The target is an acetyltransferase from Actinomycetes: MIVRLAGDEDFPGFLGLAAQVEHWFGPMVEEVGFHDAVREHIRRSRALVAVSSGPELLGGLLFGAEASTHHVHWLVISEQARGKGVGRALMSDATRRWVRGPGSIEVVTFGADHPGAVASGARVFYERLGFAPAEPADPGPEGGPRQIYRRTVT

The starting nanobody, numbered sequentially along its chain, is: EVQVVESGGGLVQPGGSLRLSCAASGFTLGSSSVFMGWYRQAPGNQHERVAIIFFSGFTDYPDSVKGRFTISRDNAKNTGYLQMNSLKSEDTAVYYCAALDLDGGFRSYWGQGTQVTVSS

Here is the predicted structure of the unmutated complex.
Amino acid sequence: MIVRLAGDEDFPGFLGLAAQVEHWFGPMVEEVGFHDAVREHIRRSRALVAVSSGPELLGGLLFGAEASTHHVHWLVISEQARGKGVGRALMSDATRRWVRGPGSIEVVTFGADHPGAVASGARVFYERLGFAPAEPADPGPEGGPRQIYRRTVT
Amino acid sequence: EVQVVESGGGLVQPGGSLRLSCAASGFTLGSSSVFMGWYRQAPGNQHERVAIIFFSGFTDYPDSVKGRFTISRDNAKNTGYLQMNSLKSEDTAVYYCAALDLDGGFRSYWGQGTQVTVSS
């Protein structure tokens, strides 16, 4: 498994990952705004992919930064690649590349009452990476509760 | 309720200028997770992005409007802008403001659109 910056050729792979999670997070694959956002992250060197010998992405990550607060805008692991350390590898690479000095990393995931909170495993996944539940976020397009998870970087 | 509302469209002669506004409510445009874009649709055409601005201030434009259009935002007023200069007849379209938020998947909020007509 290799984690690297995404190039333009990886754009279809990001749509493939998005298709796997639309039932939890709402429409993405056909959204022109999502296409624009992914392409801009690739162009600005703020997108990572995890790859192996196969043609499909194992995972993808889109990253944003402020002075001391950083955001994982988007992180999806392919269903067949889950439980193999892909998410940890992507997060470690992003931290190494883009997190300078003390601060925090934030991500928005399912709130506790969301039907996908247990079924997807997303909250446990971030907790294993050292994130803790923080304040609520605005609901997703599916109408379900969302929550900020935060990790301090020392 | 999260919403965006466009204003500032109208009829203008070729070579003229217009400034469109995008007033946001229910969320903060300056948030690190929010991008803003301007899109246009002429009759019989698909939506075309004409400008995008990230929280960092980075902007991008297609070649068709580069050098003529400028996207900006005023965080104190929670409002985005599109300055359109040197307008051409092919710029005639309905212009839409969109707020785009990637956190937790993807969220988009679109205005109702404002008509820009460039005609002699």

All structures and outcomes here are computed predictions, and none has been tested by experiment.

What happens if we change the binder's phenylalanine 106 to serine, where the CDR3 ring lies against the target's Met28, Glu31, Gly33 and Phe34? The variant scores far below the starting design, which remains our template, the design we build on. It cannot be placed reliably on the target, suggesting that the ring is an anchor a small polar side chain cannot replace.

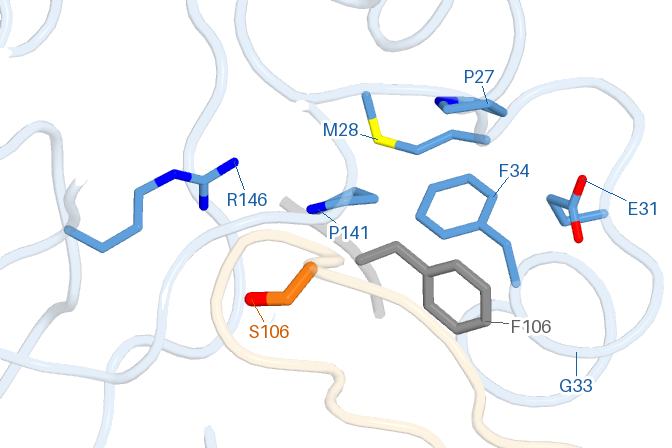
Phenylalanine 106 (gray) to serine (orange), overlaid on the template's pose, with target residues including Met28 and Phe34 in blue. Here and below, any dashes link polar atoms that lie close in one sampled model; the text follows the consensus of the predictions, so the two can differ.

In CDR2, Phe58 rests against the target's Arg43 and Arg44, so what should we expect from phenylalanine 58 to arginine? This is a predicted gain, and the variant becomes the template. Arg58 forms a salt bridge with target Glu40, which probably outweighs its closeness to the positive Arg43. The binder's Arg49 also gains a salt bridge to target Asp36.

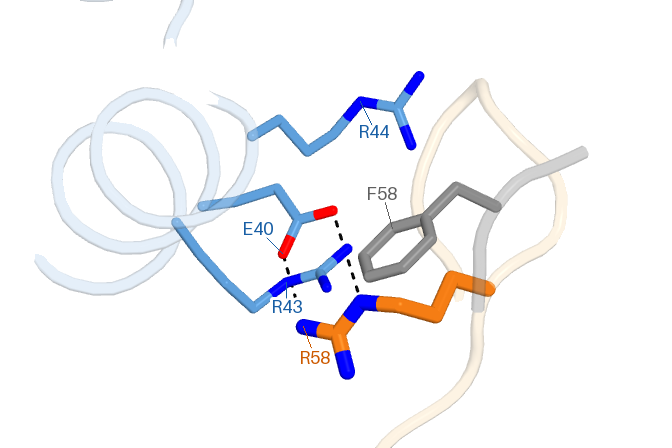
Phenylalanine 58 to arginine, beside target Glu40, Arg43 and Arg44.

How about leucine 102 to phenylalanine, where CDR3 meets the target's Phe34, Ala37 and His73? It ranks lower, so leucine stays. The ring keeps those neighbors and adds target Leu62 and Trp74, but may be too bulky to fit comfortably. More contact need not mean a better fit.

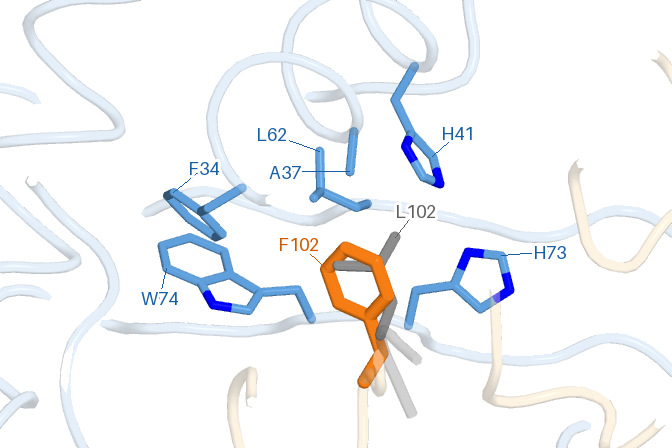
Leucine 102 to phenylalanine, among target Phe34, Leu62, His73 and Trp74.

The binder's Ser56 grazes target Glu40 and Arg44, while its Leu100 sits on target Gly33. What if we combine serine 56 to glycine with leucine 100 to phenylalanine? The predicted gain is large, and both edits enter the template. Gly56 makes no lasting contact, while Phe100 covers Gly33, now joined by the binder's Phe35. A helix glycine leaves a flat patch that plausibly suits a ring, though we cannot divide the credit between the edits.

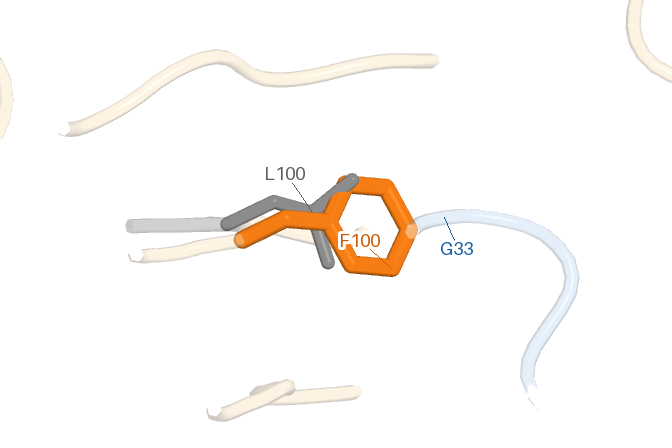
Leucine 100 to phenylalanine, over target Gly33.

Now take phenylalanine 100 to isoleucine, on that same patch, with glycine 104 to phenylalanine, where CDR3 brushes the target's Phe25, Val108 and Arg146. Which way does the pair go? It scores far below the template and is dropped. Ile100 still touches Gly33, but the binder's Phe35 no longer does, and Phe104 meets target Val108 and Ile148. Losing the flat ring, crowding the loop, or both could be responsible.

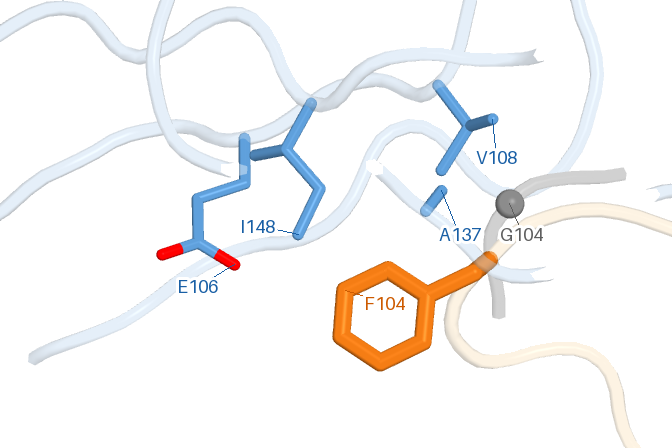
Glycine 104 to phenylalanine, with the template overlaid on the new pose, near target Val108 and Ile148.

What comes of serine 33 to threonine with aspartate 101 to isoleucine, when the CDR1 serine only skims target His73 and the CDR3 aspartate has no regular target partner? The pair is predicted to be helpful and is carried forward. Thr33 settles against target His71, while Ile101 still has no stable contact. The binder's Leu102 gains target Phe34 and Trp74, and its Phe106 forms a backbone hydrogen bond with target Phe25, so either edit may help seat CDR3.

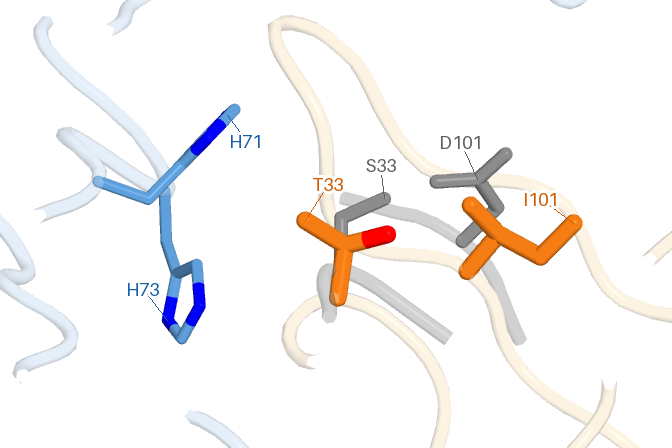
Serine 33 to threonine and aspartate 101 to isoleucine, with target His71 and His73.

The binder's Asp103 now hydrogen bonds to target His71 and leans on Val108. How does aspartate 103 to glutamine fare? It ranks about level, and the template stands. Gln103 keeps the Val108 contact, and the binder's Ser32 takes up a hydrogen bond to His71, perhaps compensating for the one lost.

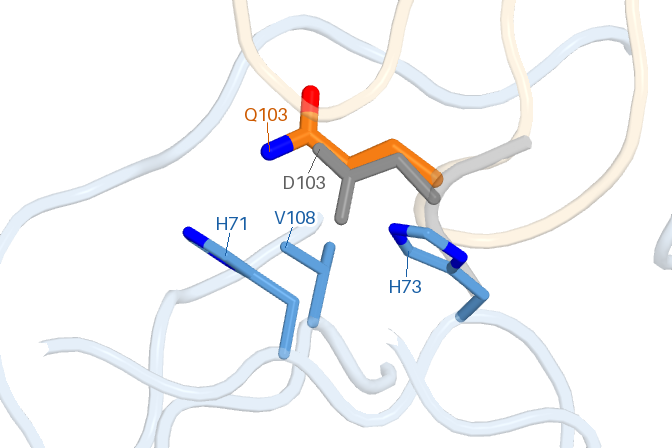
Aspartate 103 to glutamine, near target His71, His73 and Val108.

And aspartate 103 to serine together with glycine 104 to serine, where the glycine's backbone hydrogen bonds to target His73 and Arg146? These edits are predicted to be harmless but are not adopted. Ser103 stays on Val108. Ser104 keeps the His73 bond, touches target Phe25 and bonds to the Val108 backbone instead of Arg146, apparently an even trade.

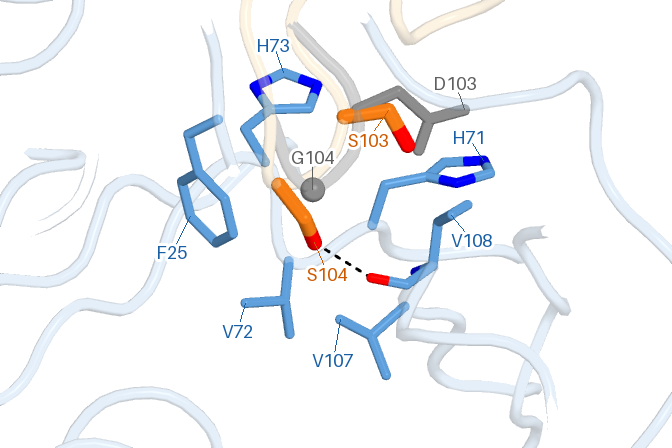
Aspartate 103 to serine and glycine 104 to serine, with target Phe25, His73 and Val108.

The binder's Arg107 hydrogen bonds to the backbone of target Pro139 and lies against Pro141. What follows from arginine 107 to phenylalanine, plus phenylalanine 100 to leucine over Gly33? The variant is predicted to bind worse, and we keep the template. Phe107 contacts target Gly140, Pro141 and Arg146 without the hydrogen bond. Leu100 stays on Gly33, but the binder's Phe35 leaves it, as happened with isoleucine. That hints at a role for the ring at 100, though neither edit is tested alone.

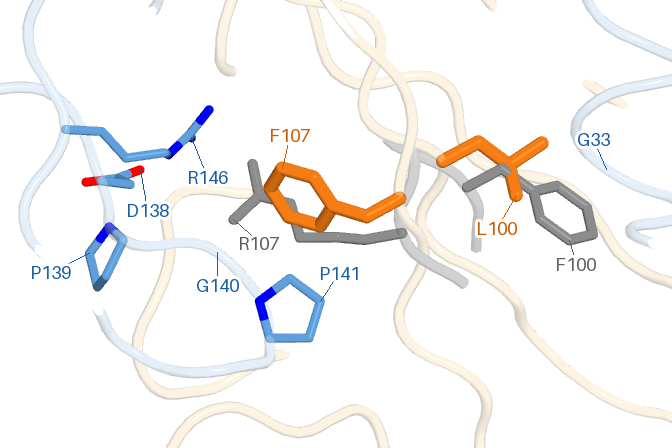
Arginine 107 to phenylalanine and phenylalanine 100 to leucine, with target Gly33, Pro139 and Pro141.

Back in CDR2, what does phenylalanine 54 to valine do, given that the ring spans the target's Asp36 and Glu40? It brings a predicted loss, so Phe54 remains. Valine touches only Glu40, and is probably too short to cover neighboring turns of the helix.

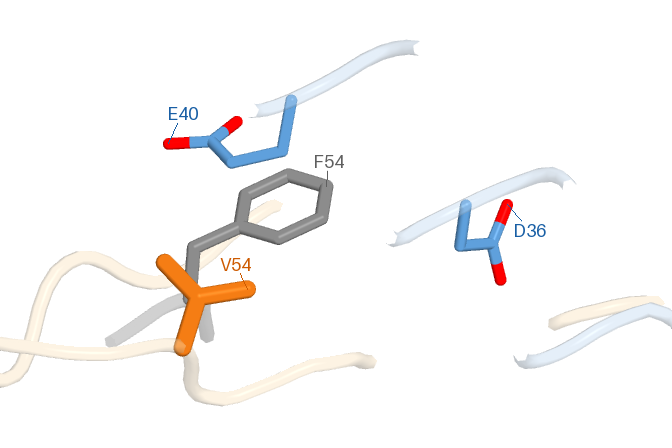
Phenylalanine 54 to valine, facing target Asp36 and Glu40.

Suppose we change phenylalanine 35 to isoleucine, where CDR1 covers target Gly33 and Ala37, and arginine 107 to serine, beside target Pro139 and Pro141. Where does that rank? It roughly ties with the template, which we retain. Ile35 keeps only Ala37 and Ser107 only Pro141, but new backbone hydrogen bonds from CDR3 to target Val72 and Val108 may make up the difference.

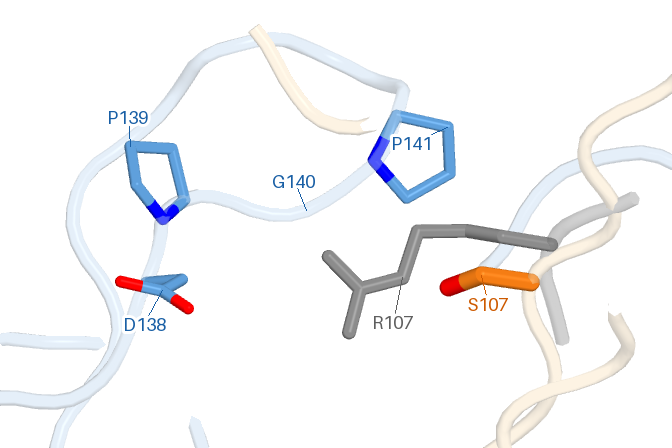
Arginine 107 to serine, along the target loop from Asp138 to Pro141.

What if the same CDR1 position goes from phenylalanine 35 to leucine, alongside arginine 58 to tryptophan at the salt bridge with target Glu40? This pair is predicted to be harmful and is set aside. Leu35 touches only Ala37, and Trp58 lies against target Arg44 with no salt bridge. Either change could contribute to the loss.

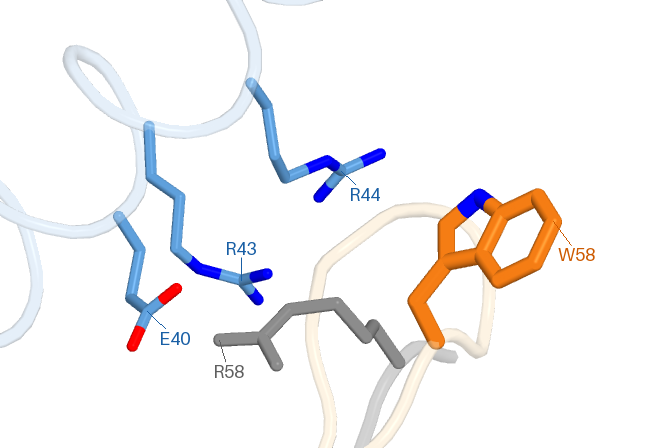
Arginine 58 to tryptophan, near target Glu40, Arg43 and Arg44.

How does phenylalanine 54 to valine, over target Asp36 and Glu40, behave when paired with glycine 104 to serine, at the backbone bonds to target His73 and Arg146? The combination scores below the template and is not kept. Ser104 again swaps Arg146 for the Val108 backbone, and Val54 again misses Asp36. Since valine alone also ranks lower, it is the likelier cause.

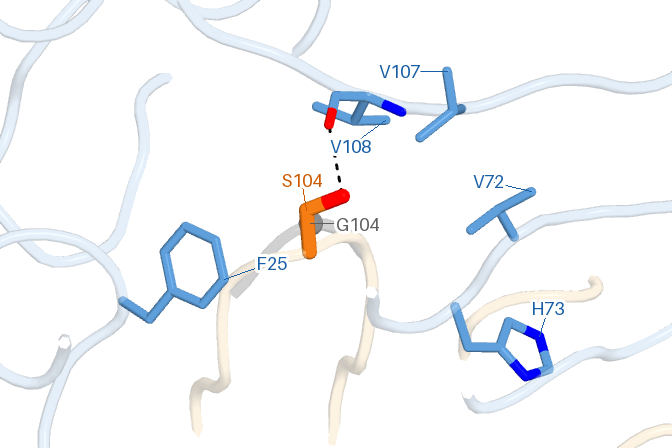
Glycine 104 to serine, beside target Phe25, His73 and Val108.

Consider arginine 58 to phenylalanine with aspartate 103 to glycine. What happens when we edit the partners of target Glu40 and His71 together? The ranking hardly moves, and the template is unchanged. Phe58 rests on target Arg44, and Gly103 only brushes His73 and Val108. Given arginine's earlier advantage, the contacts do not readily explain the tie, but the salt bridge appears dispensable in this setting.

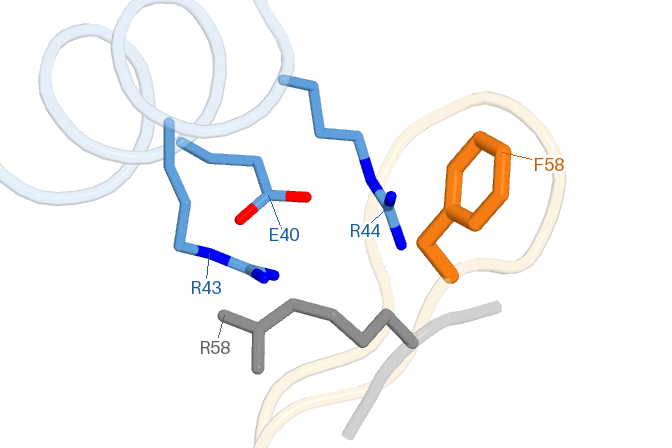
Arginine 58 to phenylalanine, with target Glu40, Arg43 and Arg44.

What about phenylalanine 100 to tyrosine, on target Gly33, with aspartate 103 to proline, at target His71 and Val108? The variant ranks lower, so neither edit is kept. The Gly33 and Val108 contacts persist, but the His71 bond goes, as do CDR3's links from Leu102 to target Phe34 and Trp74 and from Phe106 to target Phe25. Other variants give up Asp103 without penalty, so proline's rigidity or tyrosine's hydroxyl is the more plausible cause.

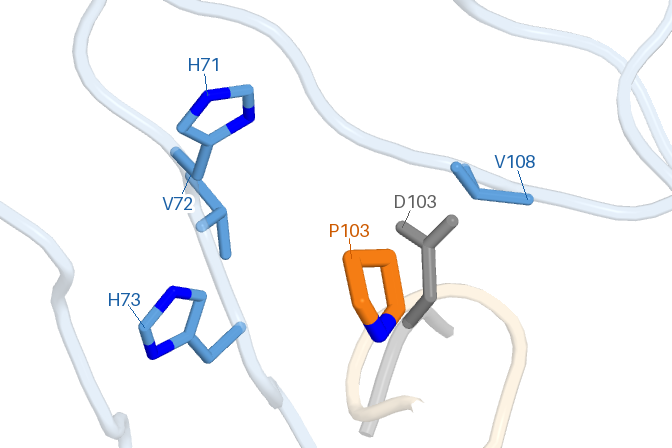
Aspartate 103 to proline, near target His71, His73 and Val108.

Where does phenylalanine 54 to glycine leave us, with the ring over target Asp36 and Glu40 removed? It is predicted to bind worse, and the template holds. Gly54 scarcely reaches Glu40, and those same Leu102 and Phe106 contacts disappear. As with valine, a small residue seems unable to cover this stretch of helix.

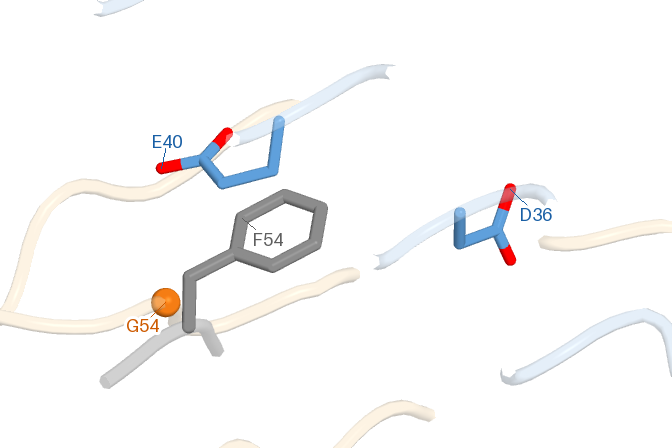
Phenylalanine 54 to glycine, opposite target Asp36 and Glu40.

The best design overall is therefore the template carrying Thr33, Gly56, Arg58, Phe100 and Ile101. It scores far above the start, with a confidently predicted interface.

Its sequence is: EVQVVESGGGLVQPGGSLRLSCAASGFTLGSSTVFMGWYRQAPGNQHERVAIIFFGGRTDYPDSVKGRFTISRDNAKNTGYLQMNSLKSEDTAVYYCAAFILDGGFRSYWGQGTQVTVSS

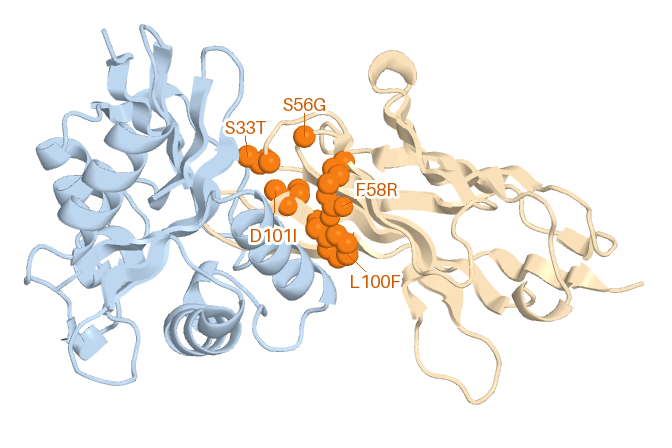
The final complex, with the target pale blue, the binder pale orange and the side chains that differ from the start as orange spheres.

So what does this target want from a binder? The predictions favor aromatic cover along the target helix that carries Gly33, Asp36 and Glu40. The clearest cases are the binder's Phe106 and Phe54, while Phe100 has support only from paired edits. They also favor leucine over phenylalanine at binder position 102, and arginine at 58 opposite target Glu40, although that charge is not essential in every combination. Gly56 is favored in company with Phe100, as is Thr33 with Ile101.

There is more freedom at binder position 103, where glutamine is tolerated alone and serine or glycine in pairs. The predictions argue most directly against small side chains at 106 or 54 and a ring at 102. Less certainly, because each comes with another edit, they discourage an aliphatic residue at 100, proline at 103 and a bulky ring at 104, where the binder's backbone bonds to the target's strands.